Researcher: The target is an AraC-type DNA-binding domain-containing protein from Eubacteriales, possibly just one domain of it: MNTTTLKSVFKAVYGMPIASYMKEYRMKLASNMLLQEDKSISELAAAVGYKSQSKFTSAFRDIFQILPTAYQKQVSYTNALANA

The starting design is a 93-residue minibinder: SEKKAKKKVKRIFKKARKAFKKIAKKGSKKKLSKKKAKKLLKKAAKKARKEFIEEFGDDAKEVAEEMADVLYYMGLDLYYKYKKKKKKKKKKQ

Computed backbone of the complex, before any changes:
């Protein structure tokens, strides 16, 4: 089965192209790591497969509509309130 | 047929997801080191890649690599979901 057909099968099963699905999971993973580890943004970018911190920051903002550092602060505040 | 290919893709992902869930739970309970858990997750993703190539042939090799990468990141996401992060106290430390 050729590449084009298999990519079409993936999109049919999961509702989006394989590249889009991967970007979503990389950013999802990054958000969970921000919640659970005190990593620098460069360390986080590397951990999810980005060579450039700049490209990682752009991708993260595209998905979450805020910068990675702002997201980390916001979730930490929200978690503190939820546990009070 | 495309219908059969959909079933094969679903089967391979479901099998890998079961393995990821076990690894993630063990790692979150500190029964496995983080390094060991990541190694096992990568191994499970490579196994899924092999299954894709066996089912769909060498022409699917590039897509099989992409699917294995998706599965690896999915497995890591599950690992962090099960891992409890200690709350940082806002008061004096």
């Amino acid at each position: 089965m050729n590449t084009t057909t298999l990519k079409s099968v993936f999109k049919a099963v999961y509702g989006m192209p394989i590249a889009s699905y991967m970007k979503e999971y990389r950013m999802k993973l990054a958000s969970n790591m921000l919640l659970q580890e005190d990593k620098s943004i460069s360390e986080l970018a590397a951990a999810v497969g980005y060579k450039s911190q700049s490209k990682f920051t752009s991708a993260f903002r595209d998905i979450f509509q805020i910068l990675p550092t702002a997201y980390q602060k916001q979730v930490s505040y929200t978690n503190a309130l939820a546990n009070a | 047929s495309e219908k059969k290919a959909k079933k094969k893709v679903k089967r391979i992902f479901k099998k890998a997801r079961k393995a990821f869930k076990k690894i993630a739970k063990k790692g979150s309970k500190k029964k496995l080191s983080k390094k060991k858990a990541k190694k096992l997750l990568k191994k499970a993703a490579k196994k899924a890649r092999k299954e894709f190539i066996e089912e769909f042939g060498d022409d699917a090799k590039e897509v099989a690599e992409e699917m294995a990468d998706v599965l690896y990141y999915m497995g890591l996401d599950l690992y962090y979901k099960y891992k409890k992060k200690k709350k940082k106290k806002k008061k004096k430390q």

How does it sit?

Modeller: Structures and binding outcomes here are all predictions from modelled complexes, not measurements. The binder's third helix lies along the target from Thr3 and Leu6, past Met22 and Tyr25, to Glu37. Its first helix meets target Val9, Phe10, Val13 and Tyr14, while the end of its second helix and the following loop meet the target's N-terminus.

Researcher: Predict the outcome of Glu2Phe/Met67Ile. In the binder, Glu2 on helix one grazes target Val9, and Met67 on helix three contacts target Leu6, Phe10 and Ile18.

Modeller: Complex formation is predicted to be favoured, so this becomes the baseline. Binder Phe2 covers target Ser8, Val9 and Ala12, while Ile67 keeps only target Phe10. A ring probably suits that largely nonpolar patch better than a carboxylate, though the two changes aren't separated.

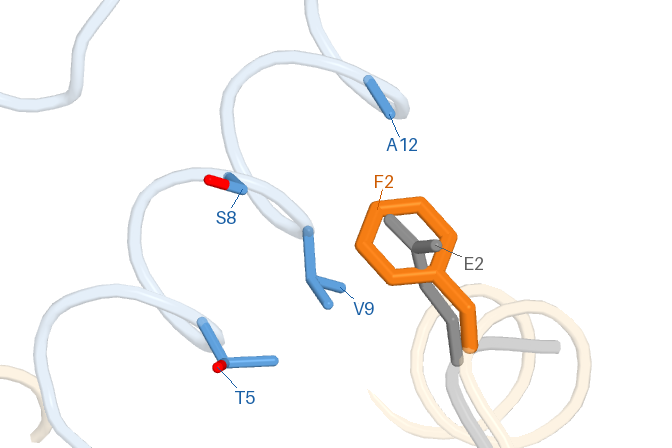
Glu2Phe beside target Ser8, Val9 and Ala12, with the old side chain gray, the new one orange and target residues blue. The close-ups each come from a single predicted structure, whose polar contacts are dashed; the description keeps to bonds found in a majority of the models.

Researcher: Binder Phe52 and Phe56, on helix two, touch target Leu6, and Phe56 also meets Met1. Tyr73, on helix three, contacts target Arg26, Leu29 and Val48. True or false: Phe52Ile/Phe56Met/Tyr73Gly weakens predicted binding.

Modeller: True, it becomes far weaker, and the baseline stays. The pose shifts, and binder Gly73 merely brushes target Tyr25. Glycine leaves the ring's space empty and can destabilise a helix, which may explain much of the loss.

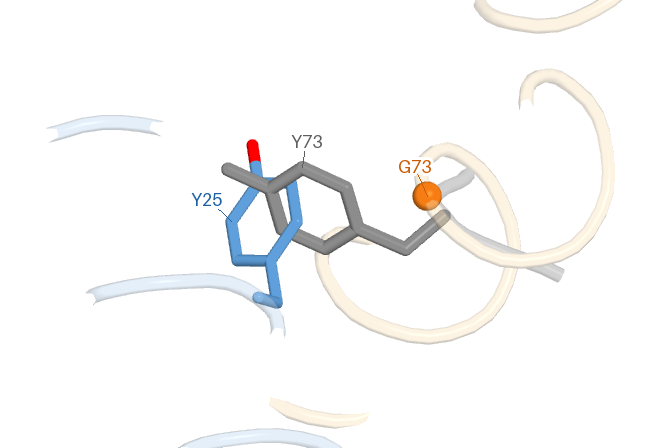
Tyr73Gly near target Tyr25, with the old binder laid onto the new pose.

Researcher: Binder Asp77, on helix three, touches target Tyr25 and hydrogen-bonds to Asn32. What's the effect of Asp77Tyr?

Modeller: Positive, in the prediction, and it is carried forward. Tyr77 lies against target Tyr25, Lys28, Leu29 and Asn32. This lone change suggests that broad packing is worth more here than the aspartate's hydrogen bond.

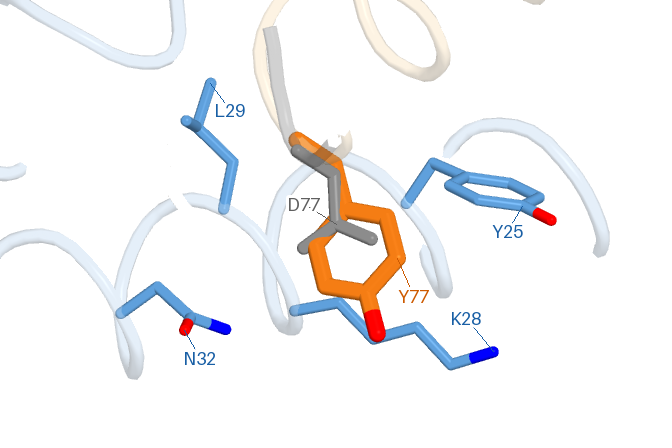
Asp77Tyr among target Tyr25, Lys28, Leu29 and Asn32.

Researcher: True or false: Phe56His/Tyr73Phe/Lys87Glu boosts predicted affinity. Binder Phe56 meets target Met1 and Leu6, Tyr73 hydrogen-bonds to the target's Val48 backbone, and loop residue Lys87 grazes target Gln36.

Modeller: False; it goes down, and the baseline holds. Binder His56 loses target Met1, Phe73 still packs but lacks the hydroxyl for that bond, and Glu87 finds no stable partner. Either of the first two losses could be responsible.

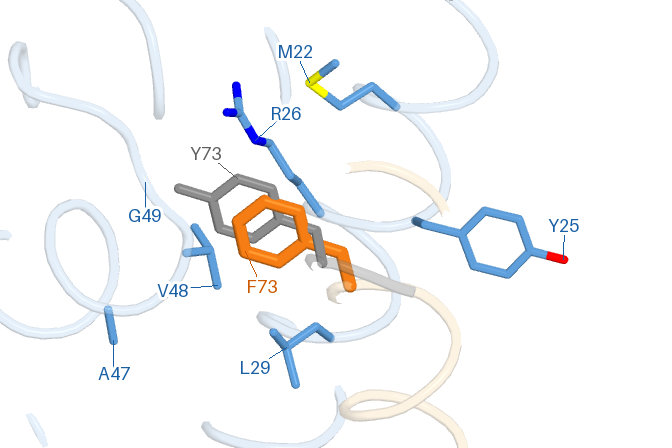
Tyr73Phe with target Tyr25, Arg26, Leu29 and Val48.

Researcher: State whether Val63Ala/Asp69Glu/Lys83Arg is favourable. Along helix three, Val63 contacts target Thr3, Leu6 and Lys7, Asp69 touches target Met22, and Lys83 brushes target Gln36.

Modeller: Favourable, as modelled, making it the new baseline. Binder Ala63 keeps the same partners and Arg83 remains peripheral, while Glu69 forms a salt bridge with target Arg26. Glutamate's longer reach may help, as may alanine's preference for helices.

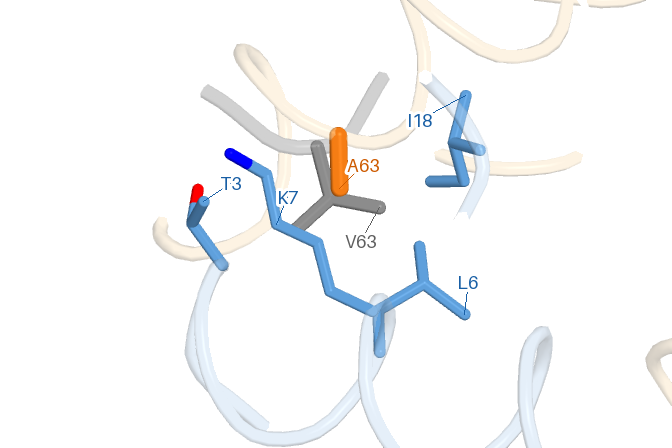
Val63Ala beside target Thr3, Leu6 and Lys7.

Researcher: What is the net effect of Lys10Tyr/Ala60Tyr/Ala63Asn? Binder Lys10 touches target Val13, Ala60 in the loop meets target Met1 and Leu6, and Ala63 sits against target Thr3, Leu6 and Lys7.

Modeller: A large predicted loss, so none is kept. Binder Tyr60 makes new contacts around the target's N-terminus, but Asp59 loses its hydrogen bonds to target Thr3, and Asn63 loses target Lys7. Larger side chains probably crowd this close approach between backbones.

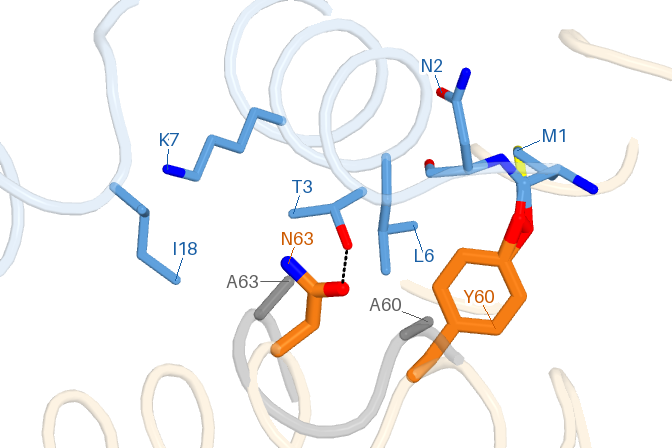
Ala60Tyr and Ala63Asn near target Met1, Asn2, Thr3 and Leu6.

Researcher: Predict the outcome of Glu62Arg/Met74Pro/Tyr77Phe. On helix three, Glu62 touches target Thr3, Met74 touches target Tyr25, and Tyr77 spans target Tyr25, Lys28, Leu29 and Asn32.

Modeller: Complex formation is predicted to be strongly disfavoured, and the baseline stands. Contacts change modestly: binder Arg62 loosens from target Thr3, and Phe77 loses target Leu29. Proline is the likeliest cause, since it interrupts backbone hydrogen bonding in the main binding helix.

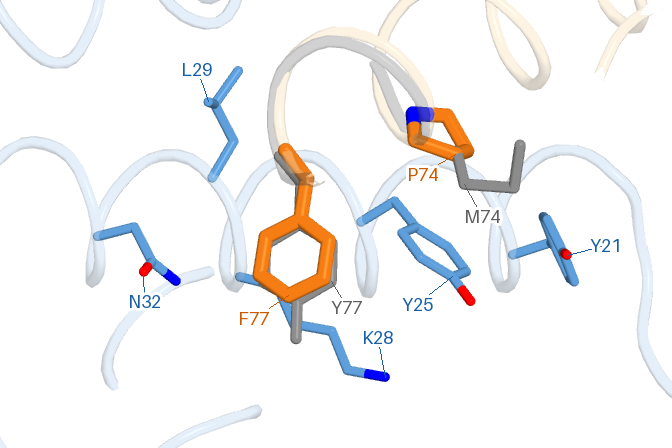
Tyr77Phe and Met74Pro near target Tyr25, Lys28, Leu29 and Asn32.

Researcher: Binder Phe13, on helix one, contacts target Phe10 and Tyr14. Loop residue Asp59 hydrogen-bonds to target Thr3, and Lys91 in the tail grazes target Asn83. True or false: Phe13Leu/Asp59Val/Lys91Tyr weakens predicted binding.

Modeller: True, it becomes weaker, so it is dropped. Binder Leu13 retains only target Tyr14, and Tyr91 touches target Ala82. Val59 loses steady contact, and neighbouring backbone bonds to target Met1 disappear, suggesting that valine disturbs the loop.

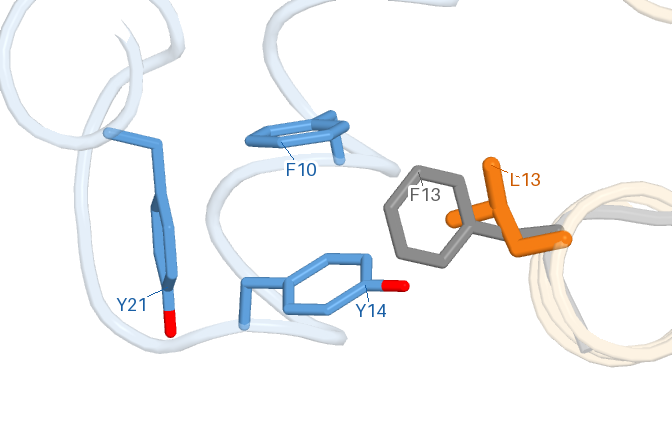
Phe13Leu beside target Phe10, Tyr14 and Tyr21.

Researcher: What about Phe13Val/Asp59Glu/Tyr77Leu? Again, Phe13 faces target Phe10 and Tyr14, Asp59 holds target Thr3, and Tyr77 covers the patch around target Leu29.

Modeller: Neutral, by prediction, leaving the baseline in place. Binder Val13 loses target Phe10 and Leu77 loses target Leu29, but Glu59 preserves the bonds to target Thr3. That points to the loop, more than position 13, in the previous mutant's decline.

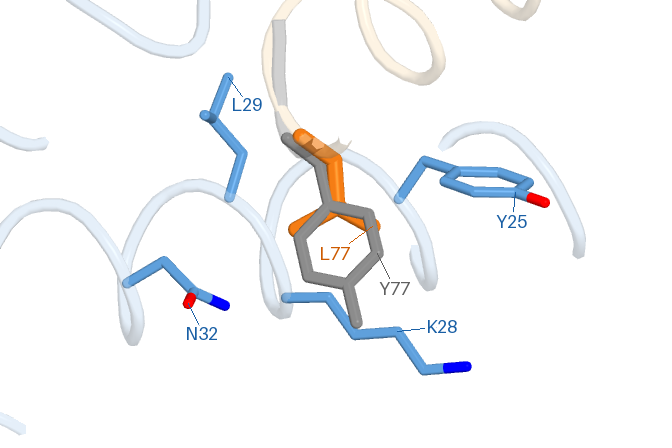
Tyr77Leu among target Tyr25, Lys28, Leu29 and Asn32.

Researcher: True or false: Lys10Met/Ile67Phe/Tyr73Arg raises predicted affinity. Binder Lys10 touches target Val13, Ile67 contacts target Leu6, Phe10 and Ile18, and Tyr73 lies against target Tyr25, Arg26, Leu29 and Val48.

Modeller: False; it falls sharply, and the baseline remains. Binder Met10 and Phe67 keep the same partners, but Arg73 loses target Tyr25 and Leu29 and brings positive charge close to target Arg26. Repulsion is plausible, although crowding by Phe67 could contribute.

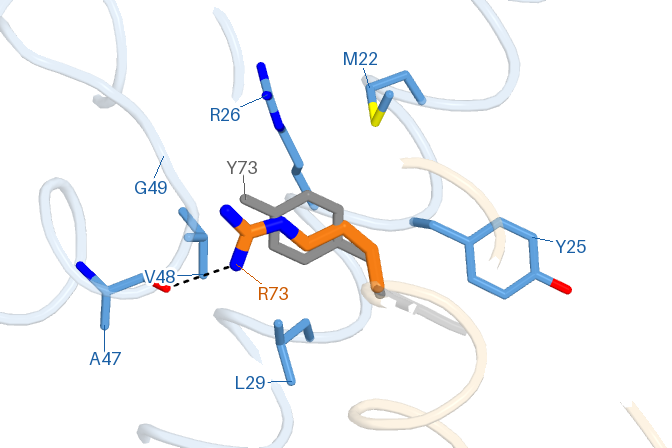
Tyr73Arg with target Tyr25, Arg26, Leu29 and Val48.

Researcher: Binder Glu62 rests against target Thr3. Is Glu62Ser favourable or unfavourable?

Modeller: Neither; it looks neutral in the model and isn't adopted. Serine still touches target Thr3, so that contact seems to need neither length nor charge.

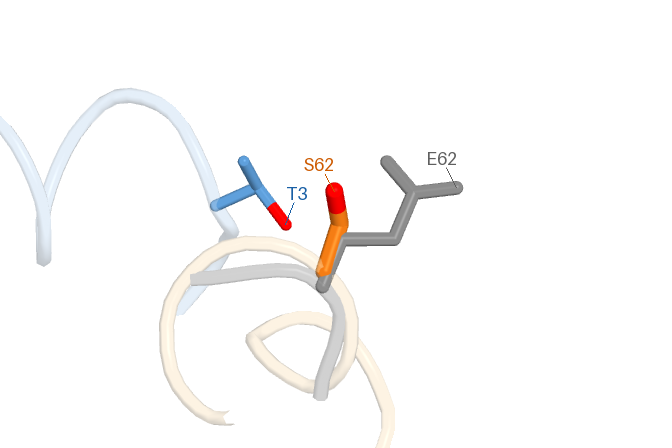
Glu62Ser next to target Thr3.

Researcher: What is the net effect of Asp59Phe/Glu62Leu/Tyr77Ser? Binder Asp59 and Glu62 both meet target Thr3, while Tyr77 covers target Tyr25, Lys28, Leu29 and Asn32.

Modeller: A net loss in predicted binding, so the baseline is retained. Binder Phe59 and Leu62 both let go of target Thr3. Ser77 hydrogen-bonds to target Asn32 but gives up Tyr25. A loosened loop and a smaller packing surface probably both count.

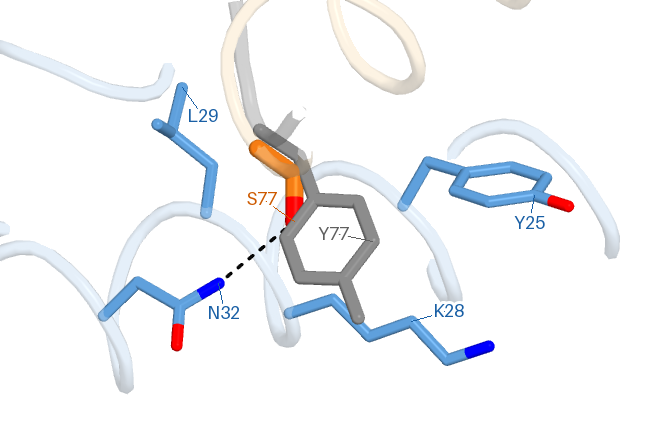
Tyr77Ser among target Tyr25, Lys28, Leu29 and Asn32.

Researcher: Predict the outcome of Lys10Ser/Tyr80Val. Binder Lys10 touches target Val13. Tyr80, late in helix three, contacts target Leu29, Met33 and Gln36 and hydrogen-bonds to Glu37.

Modeller: Complex formation is predicted to be essentially unaffected, and the baseline stays. Binder Ser10 only skims the target. Val80 loses target Met33 and Glu37 but touches Leu29 and Asn32 and keeps a backbone bond to Gln36. The large ring appears dispensable here.

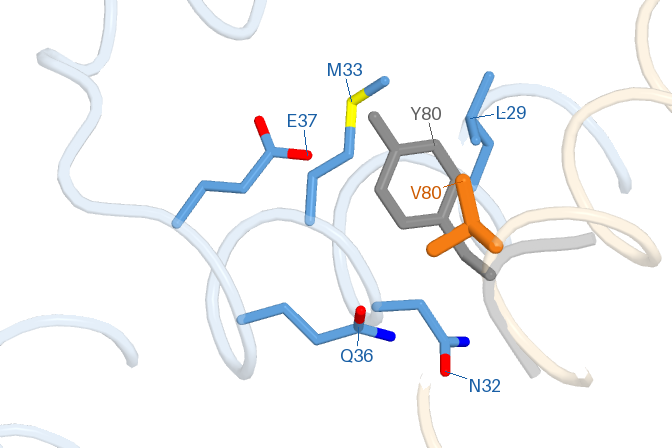
Tyr80Val with target Leu29, Asn32, Met33, Gln36 and Glu37.

Researcher: True or false: Phe13Met/Phe56Tyr/Tyr73Ser weakens predicted binding. Binder Phe13 meets target Phe10 and Tyr14, Phe56 meets target Met1 and Leu6, and Tyr73 spans target Tyr25, Arg26, Leu29 and Val48.

Modeller: True, it weakens, and the mutant is set aside. Binder Met13 keeps only target Tyr14, Tyr56 only target Leu6, and Ser73 only target Tyr25. Serine presumably cannot fill the ring's space, though losing target Met1 may also matter.

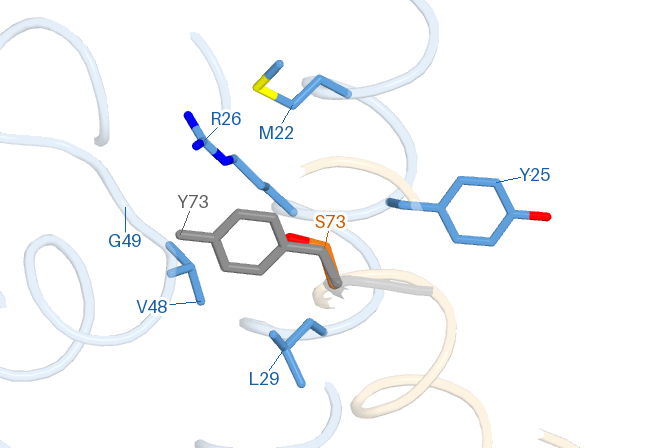
Tyr73Ser near target Tyr25, Arg26, Leu29 and Val48.

Researcher: Binder Phe2 covers target Ser8, Val9 and Ala12, Glu69 pairs with target Arg26, and Tyr77 reaches from target Tyr25 to Asn32. What's the effect of Phe2Leu/Glu69Asp/Tyr77Leu?

Modeller: Negative, as computed, so the baseline holds. Binder Leu2 just grazes target Val9, Asp69 loses the salt bridge, and Leu77 loses target Leu29. Since Leu77 appears in an earlier neutral mutant, the other two changes are likelier causes.

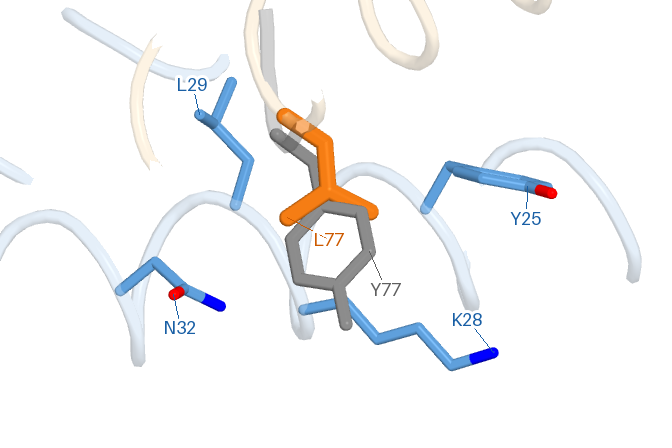
Tyr77Leu beside target Tyr25, Lys28, Leu29 and Asn32.

Researcher: True or false: Lys6Met/Val9Leu/Val70Ala boosts predicted affinity. On helix one, Lys6 touches target Val9 and Val13, and the binder's Val9 touches the target's Val9. On helix three, Val70 contacts target Tyr21 and Met22.

Modeller: True, it goes up, and this becomes the baseline. Binder Met6 adds target Ala12, Leu9 adds target Phe10 and Tyr14, and Ala70 keeps its partners. Fuller coverage of a hydrophobic face is the likely reason, and the smaller Ala70 may ease the fit.

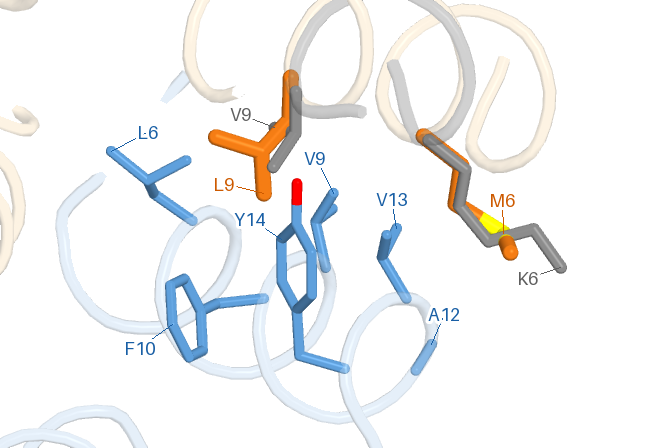
Val9Leu and Lys6Met against target Val9, Phe10, Ala12, Val13 and Tyr14.

Researcher: State whether Glu62Asn is favourable, with binder Glu62 still touching target Thr3.

Modeller: Neither favourable nor unfavourable in the prediction, so glutamate stays. Asparagine keeps the contact, as serine does, again suggesting the charge is unnecessary.

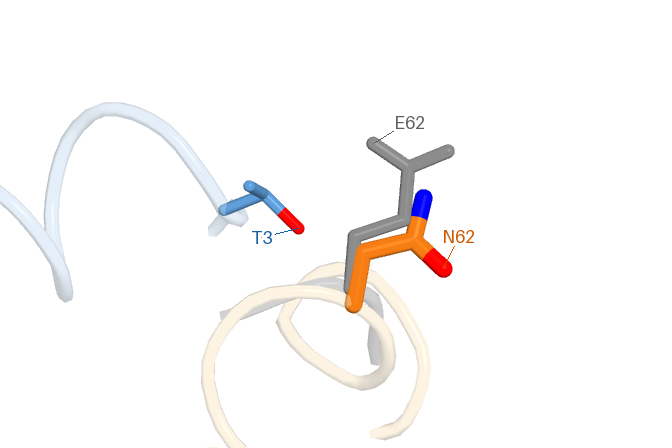
Glu62Asn next to target Thr3.

Researcher: What is the net effect of Met74Ile/Lys90Ala? Binder Met74 touches target Tyr25, and Lys90 in the tail has no lasting contact.

Modeller: No net effect is predicted, and the baseline is unchanged. Binder Ile74 adds target Tyr21 while Ala70 loses it, perhaps an even trade. Ala90 also stays clear of the target.

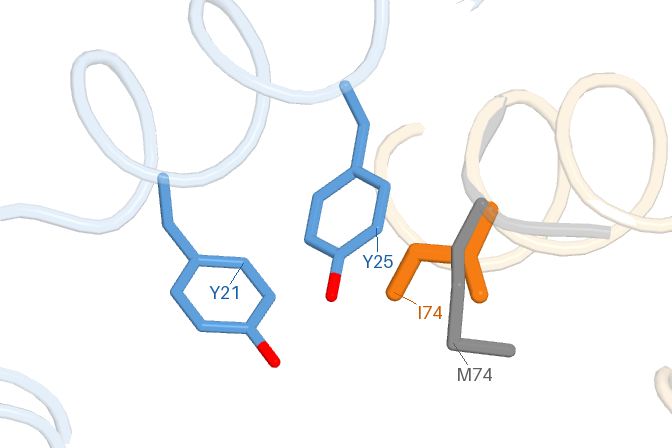
Met74Ile beside target Tyr21 and Tyr25.

Researcher: Predict the outcome of Ala5Gly/Ala70Thr/Met74Ile. Binder Ala5, on helix one, touches target Val9, Ala70 contacts target Tyr21 and Met22, and Met74 meets target Tyr25.

Modeller: Complex formation is predicted to be strongly disfavoured, so these aren't kept. The pose shifts: binder Thr70 hydrogen-bonds to target Arg26, Ile74 reaches target Leu29, and Gly5 loosens from target Val9. Ile74 is tolerated in the previous mutant, so a helix-weakening glycine or a polar threonine at a snug site is more suspect.

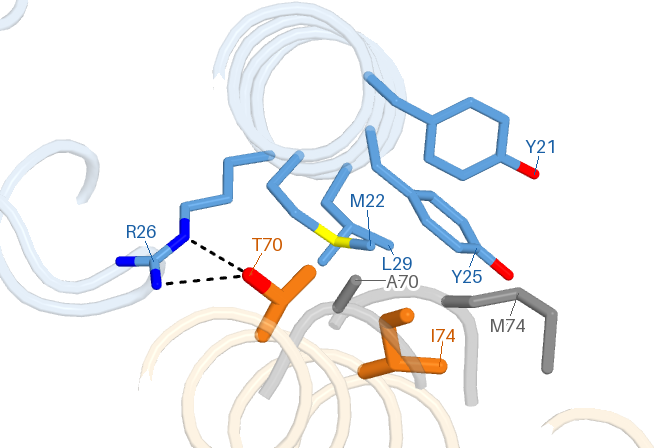
Ala70Thr and Met74Ile near target Tyr21, Met22, Tyr25, Arg26 and Leu29.

Researcher: Which design is best overall?

Modeller: The one carrying Glu2Phe/Lys6Met/Val9Leu/Val63Ala/Met67Ile/Asp69Glu/Val70Ala/Asp77Tyr/Lys83Arg. It is predicted to bind far better than the start, with a confidently modelled interface. Its sequence is: SFKKAMKKLKRIFKKARKAFKKIAKKGSKKKLSKKKAKKLLKKAAKKARKEFIEEFGDDAKEAAEEIAEALYYMGLYLYYKYRKKKKKKKKKQ

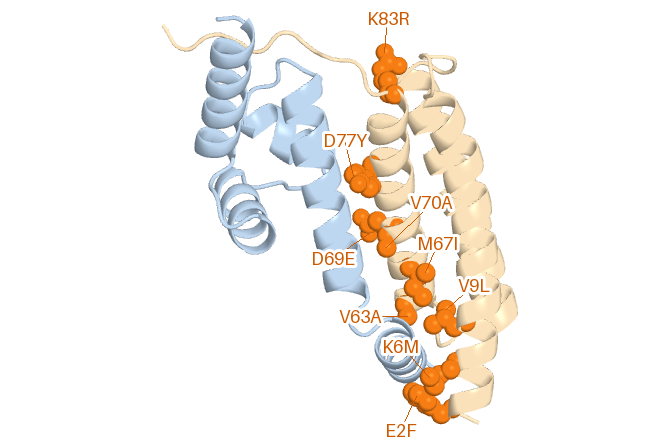
The final complex, with the target pale blue, the binder pale orange and side chains that differ from the start as orange spheres.

Researcher: So what does this target want from a binder?

Modeller: The predictions favour broad hydrophobic coverage from intact helices. Binder Phe2, Met6 and Leu9 cover the target face from Ser8 to Tyr14, while Phe56 and Ile67 meet target Leu6. Small residues suit binder positions 60, 63 and 70, and aspartate or glutamate at 59 preserves the loop's bonds to target Thr3.

Further along, they favour Tyr73 against target Arg26 and Val48, and a large side chain such as Tyr77 across target Tyr25 to Asn32. Glu69 may help, though its salt bridge is absent from the final model. Binder positions 10, 13, 62 and 80 appear more forgiving.

Most changes come in groups, so individual attributions are tentative. Still, the predictions argue against glycine or proline in the binding helices, bulky or hydrophobic replacements at binder positions 59 and 60, positive charge beside target Arg26, and giving up binder Phe56 or Tyr73.